# Substitutions in an antibody Fv directed at YhcV

The target is the CBS domain-containing protein YhcV from Anaeromyxobacter: MASIQNRVTRTVVALDDTASCAEAARLMTDRGIGSVGVRRGGTLAGLVTERDVVAAVARGIDPAKTPLAAVLRPDFPAVAPQATDAECAQLMRARRTRHLAVREGGAVVGVISMLDLVDLVVEEKQSDIEQLESYIRGGRAHQLSEPITTLFSHAANTAY

The starting Fv pairs a heavy-chain (HC) and a light-chain (LC) variable domain: VH: QVQLVQSGAEVKKPGASVKVSCKGSGYNFRFDYMHWVRQAPGQRLEWIGEIFPFFSSTRYNQKFKGRVTLTVDISASTAYMELSSLRSEDTAVYYCARLDEFMGGLDIWGQGTLVTVSS VL: DVVMTQSPLSLPVTPGEPASISCRSSQSLLNSMGTNLLNWYLQKPGQSPQLLIYGASNRASGVPDRFSGSGSGTDFTLKISRVEAEDVGVYYCMQAVQLPLTFGQGTKVEIK

The predicted pose of the binder on its target:
């Protein structure tokens, strides 16, 4: 199972775009989550991350008086649920984000975090190690097409 | 402003291939899905497939059964749709379109490319 | 595939009168986020389709408020409160719940 399908958080905690950045920060802290959805007209309009709120405060906004509509970014990155952990890690690195939206059909249905991705990578590496150990104990030399450590190194090298 | 500008009309014979281009501007081409939709004369719109330029990953409508290939040239901000083994029923206007994943809708459309397949 | 069925397929109208178009889907368009993923598009003569309504009831940017969408699950309606000459063209519903994206047959609205 190389895909992120089973790690997608499909219950996205969301606020109206009129909610303040302070309310979003409180919700993220209270729920132990790094992002919240933002609704406009009853429809999910985007995501706002901890990093987005921190950046806005650094620019001098008052988080108690600044609505989420004012800090919502266009082009929040999204992937299909068939995306692999490696593909998601590449996109998170390229977009300098710890979260991706997940799209099914034409619309976002959930989110995946870097922590979810790390868990998936660890599970895959453990499974690969078990398969490789079983093959080696069978006494057969095998040509691996891709070293396990190379795959894990790409995921672990995501810049923060 | 976001724009999608397509290549010009094509006339082809049955059995040939056609490659339609779609140049995107005013947005970050490599990180948005590109969709392709066609409309035969007097018929409903029909989704062909999508491509995510950053991964070059594609999904296709099974109706086209391996006859369609979507590609991109990121440096040129251009997507391509190639349809092979053309039949007369492939005569249609072919559109590229951008999907907004939060609206769940095709919010920006190219101008369309007429492909005519006749003997 | 989700089958989308529109009615009527042809709708001659008198300017200033209301118009109503129905769309039914073969399965529910309500997603896990509580959104009905039904869009309405208008294709004016000689033009590309343009998005009118998304999420069953939300007007796209620049769309006049005489257009309204309603419905849930499998039954959806587009209403034009007072038809204007510029509203002529073919109206399509589309589902965005799953791939392939699928469209209705279209409803041709024209001035009689």
């Amino acid at each position: 199972m190389a895909s992120i399908q089973n790690r997608v958080t499909r219950t996205v905690v969301a606020l109206d775009d009129t909610a303040s950045c302070a309310e979003a920060a409180r919700l993220m802290t209270d729920r132990g989550i790094g992002s919240v959805g933002v609704r406009r007209g009853g429809t999910l309009a985007g995501l706002v991350t901890e990093r987005d709120v921190v950046a806005a405060v650094a620019r001098g906004i008052d988080p108690a008086k600044t609505p989420l509509a004012a800090v919502l970014r266009p082009d929040f990155p999204a992937v299909a649920p068939q995306a692999t952990d490696a593909e998601c890690a590449q996109l998170m690195r390229a977009r300098r984000t710890r979260h991706l939206a997940v799209r099914e059909g034409g619309a976002v249905v959930g989110v995946i975090s870097m922590l979810d991705l790390v868990d998936l990578v660890v599970e895959e590496k453990q499974s690969d190690i078990e398969q490789l150990e079983s093959y080696i104990r069978g006494g057969r030399a095998h040509q691996l097409s891709e070293p396990i450590t190379t795959l894990f190194s790409h995921a672990a090298n995501t810049a923060y | 402003q976001v724009q999608l500008v397509q290549s010009g009309a094509e006339v082809k014979k049955p059995g040939a291939s056609v490659k339609v281009s779609c140049k995107g501007s005013g947005y970050n081409f490599r990180f948005d899905y590109m969709h392709w939709v066609r409309q035969a004369p007097g018929q409903r719109l029909e989704w062909i497939g999508e491509i995510f330029p950053f991964f070059s990953s594609t999904r296709y409508n099974q109706k086209f059964k391996g006859r369609v290939t979507l590609t991109v040239d990121i440096s040129a901000s251009t997507a391509y749709m190639e349809l092979s083994s053309l039949r007369s029923e492939d005569t249609a206007v072919y559109y590229c379109a951008r999907l907004d994943e939060f609206m769940g809708g095709l919010d920006i459309w190219g101008q369309g490319t007429l492909v005519t397949v006749s003997s | 595939d989700v089958v989308m069925t529109q009615s009527p397929l042809s709708l001659p109208v008198t300017p200033g009168e209301p118009a109503s178009i129905s769309c039914r889907s073969s399965q529910s368009l309500l997603n896990s986020m509580g959104t009905n993923l039904l869009n309405w598009y208008l294709q004016k003569p000689g033009q590309s389709p343009q998005l009118l309504i998304y999420g069953a009831s939300n007007r796209a940017s620049g769309v006049p408020d005489r257009f309204s969408g309603s419905g849930s699950g499998t039954d959806f309606t587009l209403k034009i409160s007072r038809v204007e000459a510029e509203d002529v063209g073919v109206y399509y519903c589309m589902q965005a719940v799953q791939l392939p994206l699928t469209f209705g047959q279209g409803t041709k609205v024209e001035i009689k």

The site on the target spans strands that include Thr43 to Leu47, Arg103 and Ala107 to Val109, loops at Pro74 to Ala80 and Gly105 to Gly106, and a helical face from Glu87 to Arg95. Residues are numbered sequentially along each chain, without an antibody numbering scheme.

All structures and effects described here come from computation, not experiment. Each trial modifies the working design, the best one so far, and is compared with it.

## Trial 1: proline in place of LC Asn31, leucine in place of LC Met33, valine in place of LC Leu99

The affinity prediction for these substitutions is a steep decline from the working design. In CDR-L1, Asn31 originally grazes target Val108 and Val109, and Met33 lies against target Val12 and Val109. In CDR-L3, Leu99 rests on target Gly105. The variant cannot be placed reliably, so its contacts are unknown, and no one substitution can be blamed.

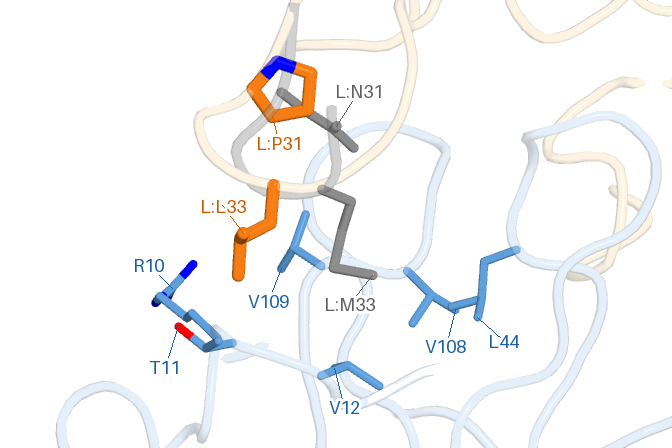
Proline at LC 31 and leucine at LC 33, overlaid on the earlier pose near target Val12, Val108 and Val109, with old side chains gray, new ones orange and target residues blue. Only one of the repeated predictions is pictured each time, with dashes for its possible hydrogen bonds; the text goes by what most predictions agree on, which may be fewer bonds.

## Trial 2: isoleucine in place of LC Leu37

With isoleucine at LC 37, predicted binding falls sharply. This CDR-L1 leucine sits against target Ala107, whereas the variant has no dependable binding geometry. The two side chains are equal in size, but isoleucine branches closer to the backbone, so shape may matter here as well as hydrophobicity.

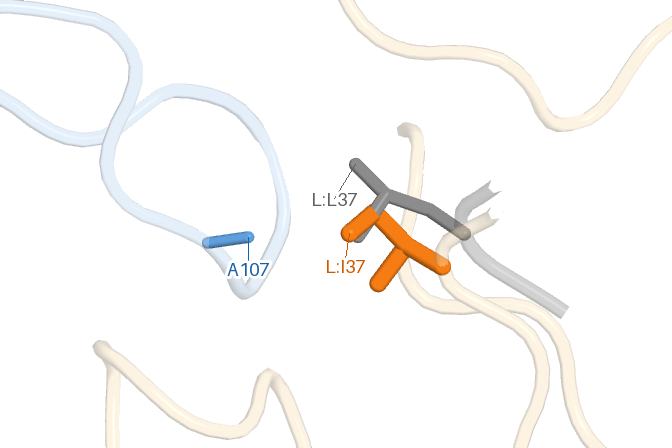
Isoleucine in place of LC Leu37, beside target Ala107.

## Trial 3: glutamate in place of HC Leu99

The glutamate variant, set against the working design, is predicted to be a much weaker binder. Leu99 in CDR-H3 covers target Gly106, and no trustworthy complex emerges without it. Glycine offers no side chain to pair with a charge, so burying a carboxylate here is probably costly, even with target Arg103 nearby.

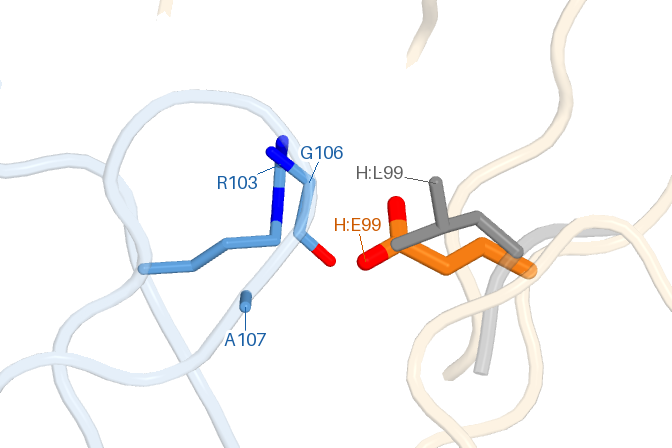
Glutamate in place of HC Leu99, overlaid on the earlier pose near target Arg103, Gly106 and Ala107.

## Trial 4: methionine in place of HC Phe31, tyrosine in place of both HC Asp100 and LC Val97

As I read the prediction, this combination is a large loss for binding. Phe31 in CDR-H1 lies on the target helix at Leu91, Ala94 and Arg95. HC Asp100 only brushes target Gly106, as LC Val97 does target Glu104 and Gly105. The variant's placement is uncertain. Losing the ring or crowding the target loop with tyrosines could each be responsible.

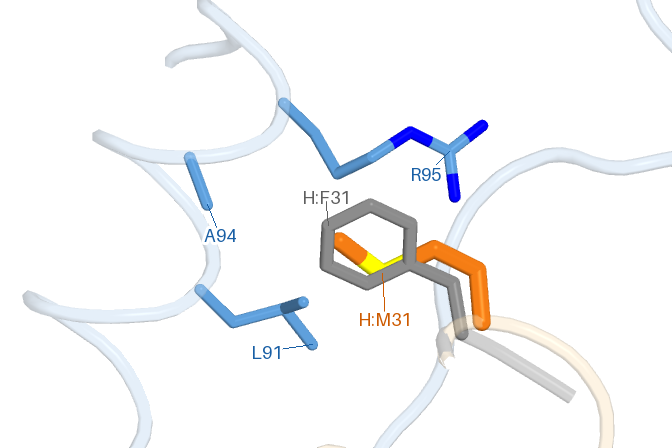
Methionine in place of HC Phe31, with target Leu91, Ala94 and Arg95.

## Trial 5: serine in place of HC Tyr33

Predicted affinity with serine shows a large decline from the working design. Tyr33 in CDR-H1 hydrogen-bonds to the backbone of target Ala80, while the variant finds no convincing fit. Serine keeps a hydroxyl, but presumably cannot reach as far or fill the space the ring leaves.

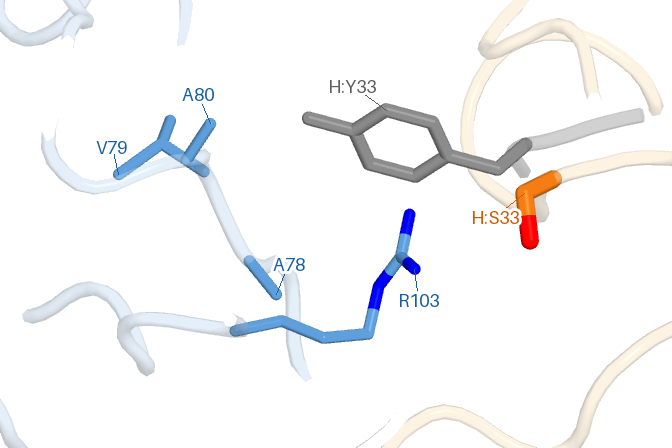
Serine in place of HC Tyr33, with target Ala78, Val79, Ala80 and Arg103.

## Trial 6: leucine in place of LC Asn58

With leucine at LC 58, predicted binding stays about level. The CDR-L2 asparagine hydrogen-bonds to target Thr43, and leucine leans against the same residue instead. Threonine carries both a hydroxyl and a methyl group, which may let it accept either partner. The working design keeps asparagine.

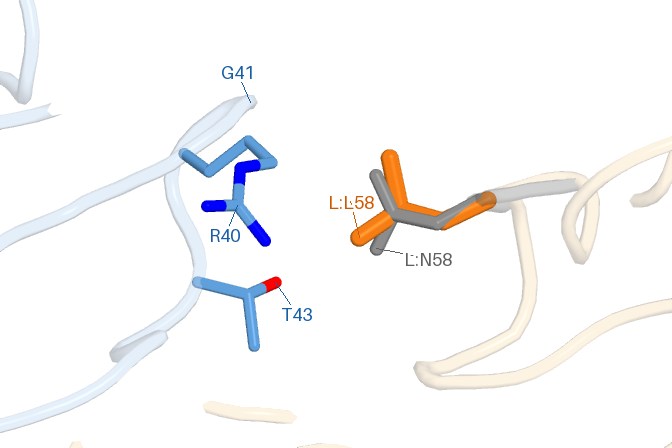
Leucine in place of LC Asn58, with target Arg40, Gly41 and Thr43.

## Trial 7: aspartate in place of LC Asn31

The aspartate variant is expected to bind far more weakly than the working design. Asn31 has only glancing contact with target Val108 and Val109, yet the variant cannot be positioned with confidence. A charge may be unwelcome beside these valines, but such light contact does not explain so large an effect.

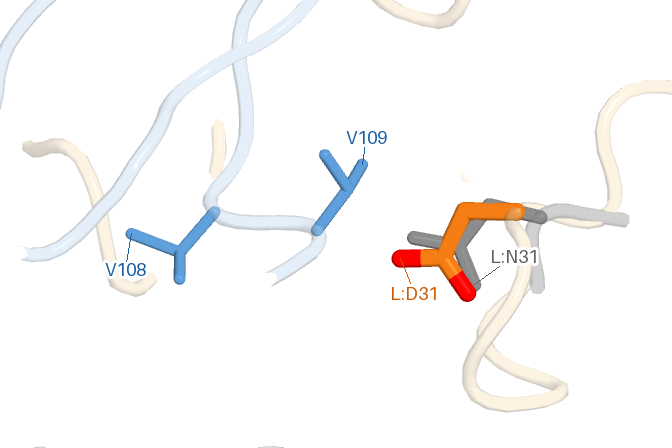
Aspartate in place of LC Asn31, overlaid on the earlier pose near target Val108 and Val109.

## Trial 8: arginine in place of HC Tyr33

The way I see it, arginine here is a heavy loss for predicted binding. Tyrosine reaches the backbone of target Ala80, but no reliable contacts can be assigned to its replacement. Arginine has ample length, yet it lacks the aromatic ring and would bring a positive charge near target Arg103.

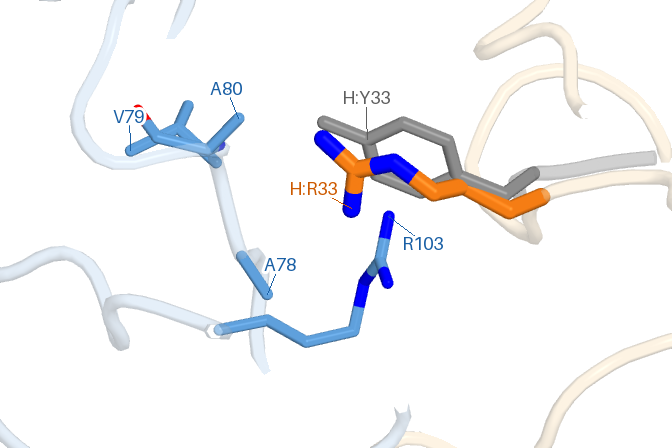
Arginine in place of HC Tyr33, overlaid on the earlier pose near target Ala78, Ala80 and Arg103.

## Trial 9: serine in place of HC Glu101

The affinity prediction for serine is an improvement over the working design. Glu101 in CDR-H3 rests against target Ala78 and Arg103, and its backbone hydrogen-bonds to that of target Val108. Serine gives up Ala78 and keeps the rest, so no new contact explains the gain. Glutamate makes no salt bridge here, and removing it may spare the cost of stripping water from an unpaired charge. HC Ser101 is carried forward.

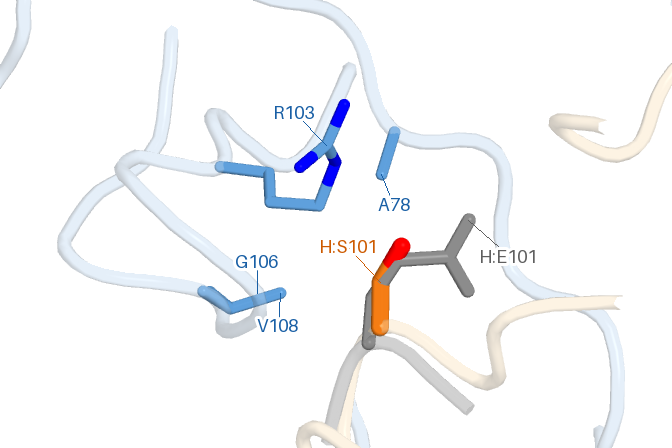
Serine in place of HC Glu101, with target Ala78, Arg103 and Val108.

## Trial 10: lysine in place of HC Phe55, glutamate in place of both HC Arg59 and LC Asn31

With these substitutions in place, modelled binding falls steeply. In CDR-H2, Phe55 nestles among target Val79, Glu87 and Leu91, and Arg59 hydrogen-bonds to target Gln82. LC Asn31 skims target Val108 and Val109. The variant has no well-defined pose. Charges near hydrophobic surfaces are a plausible cause, though the separate effects cannot be untangled.

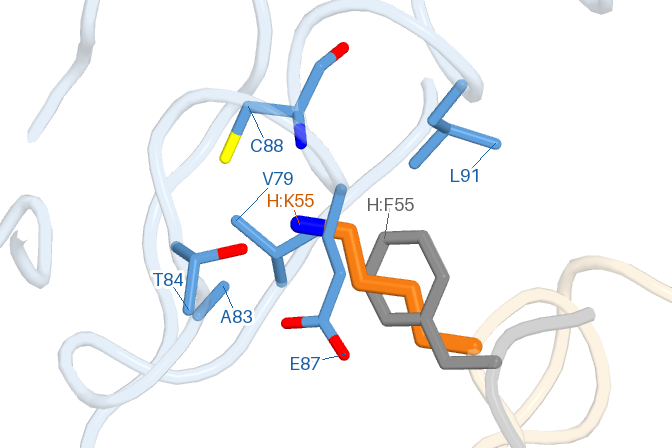
Lysine in place of HC Phe55, overlaid on the earlier pose near target Val79, Glu87 and Leu91.

## Trial 11: valine in place of HC Phe102

Set against the working design, the valine variant is a far weaker predicted binder. Phe102 in CDR-H3 fits against target Leu44, Ala45, Gly46, Leu47, Phe76 and Val108. With valine, no credible complex is found. Although hydrophobic, it is probably too short to span this patch.

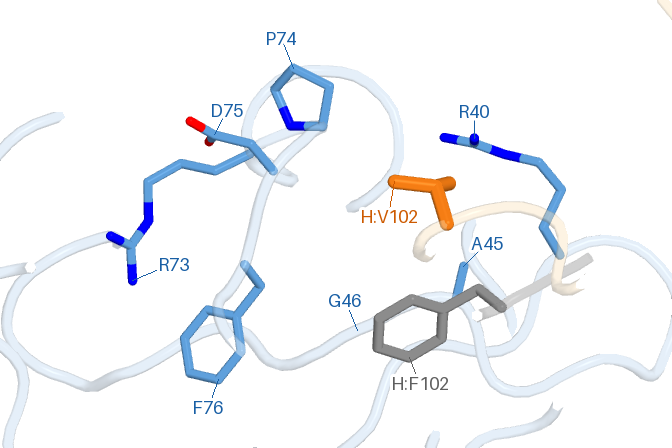
Valine in place of HC Phe102, with target Ala45, Gly46 and Phe76.

## Trial 12: arginine in place of HC Gly104

I take arginine here to be a major loss for computed binding. This CDR-H3 glycine lightly touches target Gly106 and Ala107, and the variant's contacts are unresolved. There may be no room for a long side chain, or the loop may need glycine's backbone flexibility.

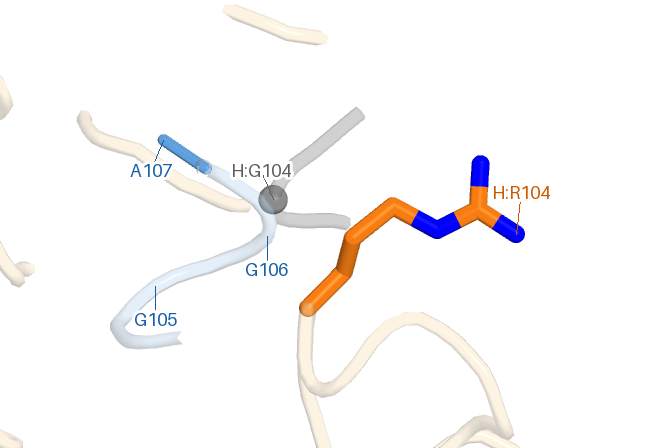
Arginine in place of HC Gly104, with target Gly105, Gly106 and Ala107.

## Trial 13: tyrosine in place of both HC Glu50 and LC Ala96, tryptophan in place of HC Phe102

Expected affinity for this set declines sharply from the working design. Beforehand, HC Glu50 forms a salt bridge with target Arg103, HC Phe102 covers its hydrophobic patch, and LC Ala96 shares a backbone hydrogen bond with target Gly106. Afterward, the pose is in doubt. Every replacement is larger and one removes the paired charge, so crowding and lost attraction are both possible.

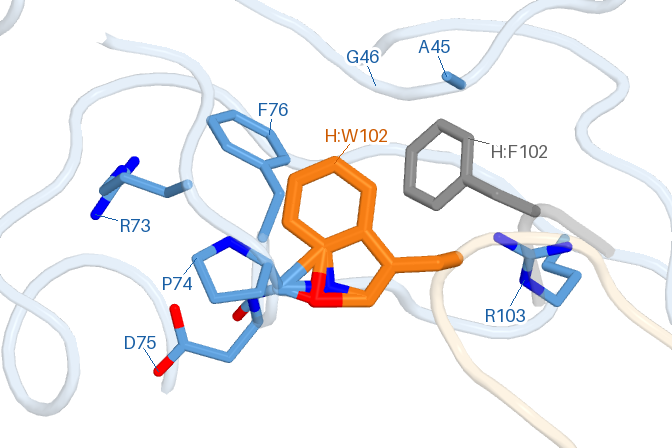
Tryptophan in place of HC Phe102, with target Ala45, Gly46, Phe76 and Arg103.

## Trial 14: tyrosine in place of HC Phe102

With tyrosine at HC 102, predicted binding falls a long way. The ring still meets target Leu44, Ala45, Gly46 and Val108, and the residue gains a hydrogen bond to the backbone of target Phe76. However, it no longer packs against Leu47 or Phe76. The new bond apparently cannot repay the lost packing and the cost of putting a hydroxyl in nonpolar surroundings.

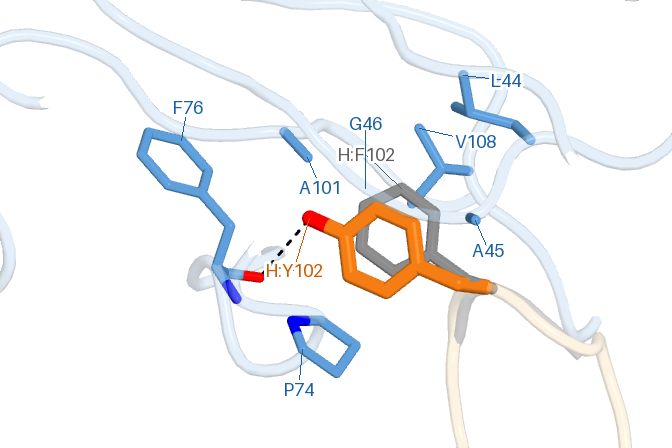
Tyrosine in place of HC Phe102, with target Leu44, Ala45, Gly46, Phe76 and Val108.

## Trial 15: valine in place of both HC Ser101 and LC Ser32, asparagine in place of HC Phe102

This variant is modelled as a much weaker binder than the working design. HC Ser101 contacts target Arg103 and the Val108 backbone, HC Phe102 occupies the hydrophobic patch, and LC Ser32 just reaches target Val109. Their replacements yield no reliable arrangement. Losing the phenyl ring is a reasonable suspect, given trial 11, but the valines may also contribute.

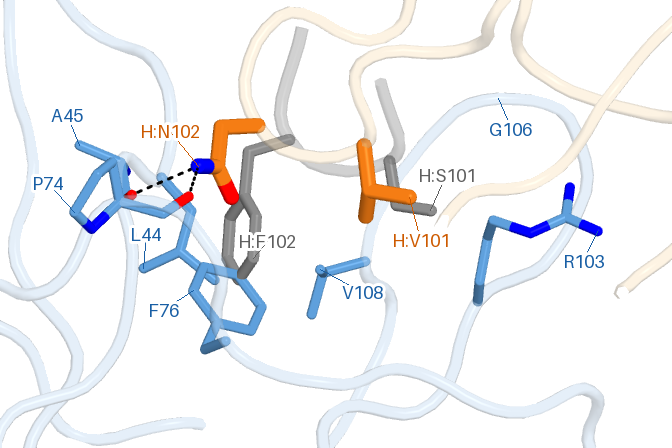
Valine at HC 101 and asparagine at HC 102, with target Leu44, Phe76, Arg103 and Val108.

## Trial 16: histidine in place of HC Asp32, tryptophan in place of HC Tyr33, leucine in place of LC Val97

The way I see it, this combination is a large gain for predicted binding. In CDR-H1, Asp32 has no lasting target contact, whereas histidine settles against target Asp75, perhaps also relieving repulsion between the acids. HC Tyr33 bonds to the backbone of target Ala80 and, in the working design, lies against target Arg103. Tryptophan bonds to the backbone of target Ala78 instead, and its broader ring covers both Ala80 and Arg103. LC Leu97, like valine, only grazes target Glu104 and Gly105.

Elsewhere, HC Asn28 gains contact with target Asp75, while HC Phe31, HC Ser101 and LC Met33 lose their packing against target Ala94, Arg103 and Leu44, respectively. The contacts point toward CDR-H1, but no substitution is tested alone. All three are carried forward.

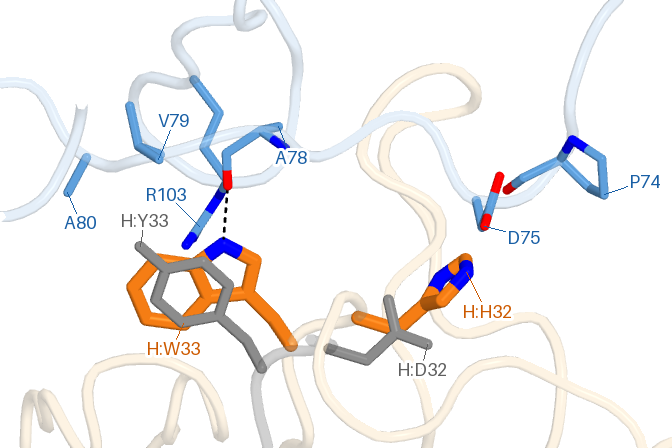
Histidine at HC 32 and tryptophan at HC 33, with target Asp75, Ala78, Ala80 and Arg103.

## The final design and what YhcV asks of a binder

The best design overall carries HC His32, HC Trp33, HC Ser101 and LC Leu97. Its interface is modelled with confidence, and it is predicted to bind far better than the starting Fv.

Final sequence: VH: QVQLVQSGAEVKKPGASVKVSCKGSGYNFRFHWMHWVRQAPGQRLEWIGEIFPFFSSTRYNQKFKGRVTLTVDISASTAYMELSSLRSEDTAVYYCARLDSFMGGLDIWGQGTLVTVSS VL: DVVMTQSPLSLPVTPGEPASISCRSSQSLLNSMGTNLLNWYLQKPGQSPQLLIYGASNRASGVPDRFSGSGSGTDFTLKISRVEAEDVGVYYCMQALQLPLTFGQGTKVEIK

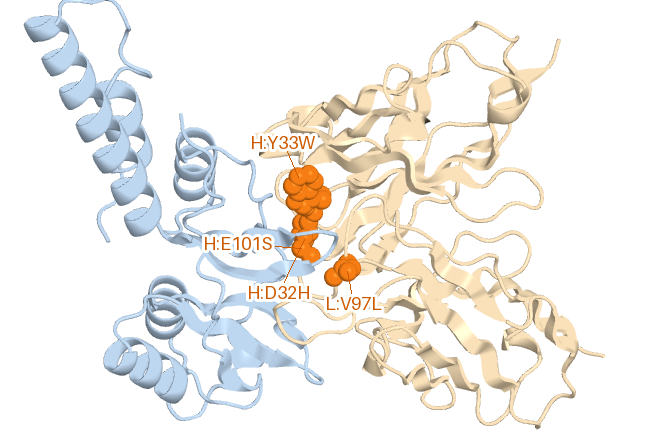
The whole final complex, with the target pale blue, the binder pale orange and side chains that differ from the start as orange spheres.

The predictions favor aromatic heavy-chain residues at the heart of the interface. HC 102 is best as phenylalanine against target Leu44 to Leu47, Phe76 and Val108, where even tyrosine fares poorly. HC 33 suits a ring that can hydrogen-bond to the target backbone at Ala78 or Ala80. HC Phe31, Phe52, Phe54 and Phe55 surround target Leu91, and HC Glu50 pairs with target Arg103, though none of these is varied alone.

Along target Gly106 to Val109, the predictions favor leucine at HC 99 and LC 37, serine at HC 101, glycine at HC 104 and neutral asparagine at LC 31. HC His32, HC Trp33 and LC Leu97 are supported as a set, while LC 58 accepts asparagine or leucine. The changes they discourage are shrinking the rings at HC 33 and 102, moving the branch point at LC 37, and adding charge beside this nonpolar stretch of the target, even where the existing contact looks slight.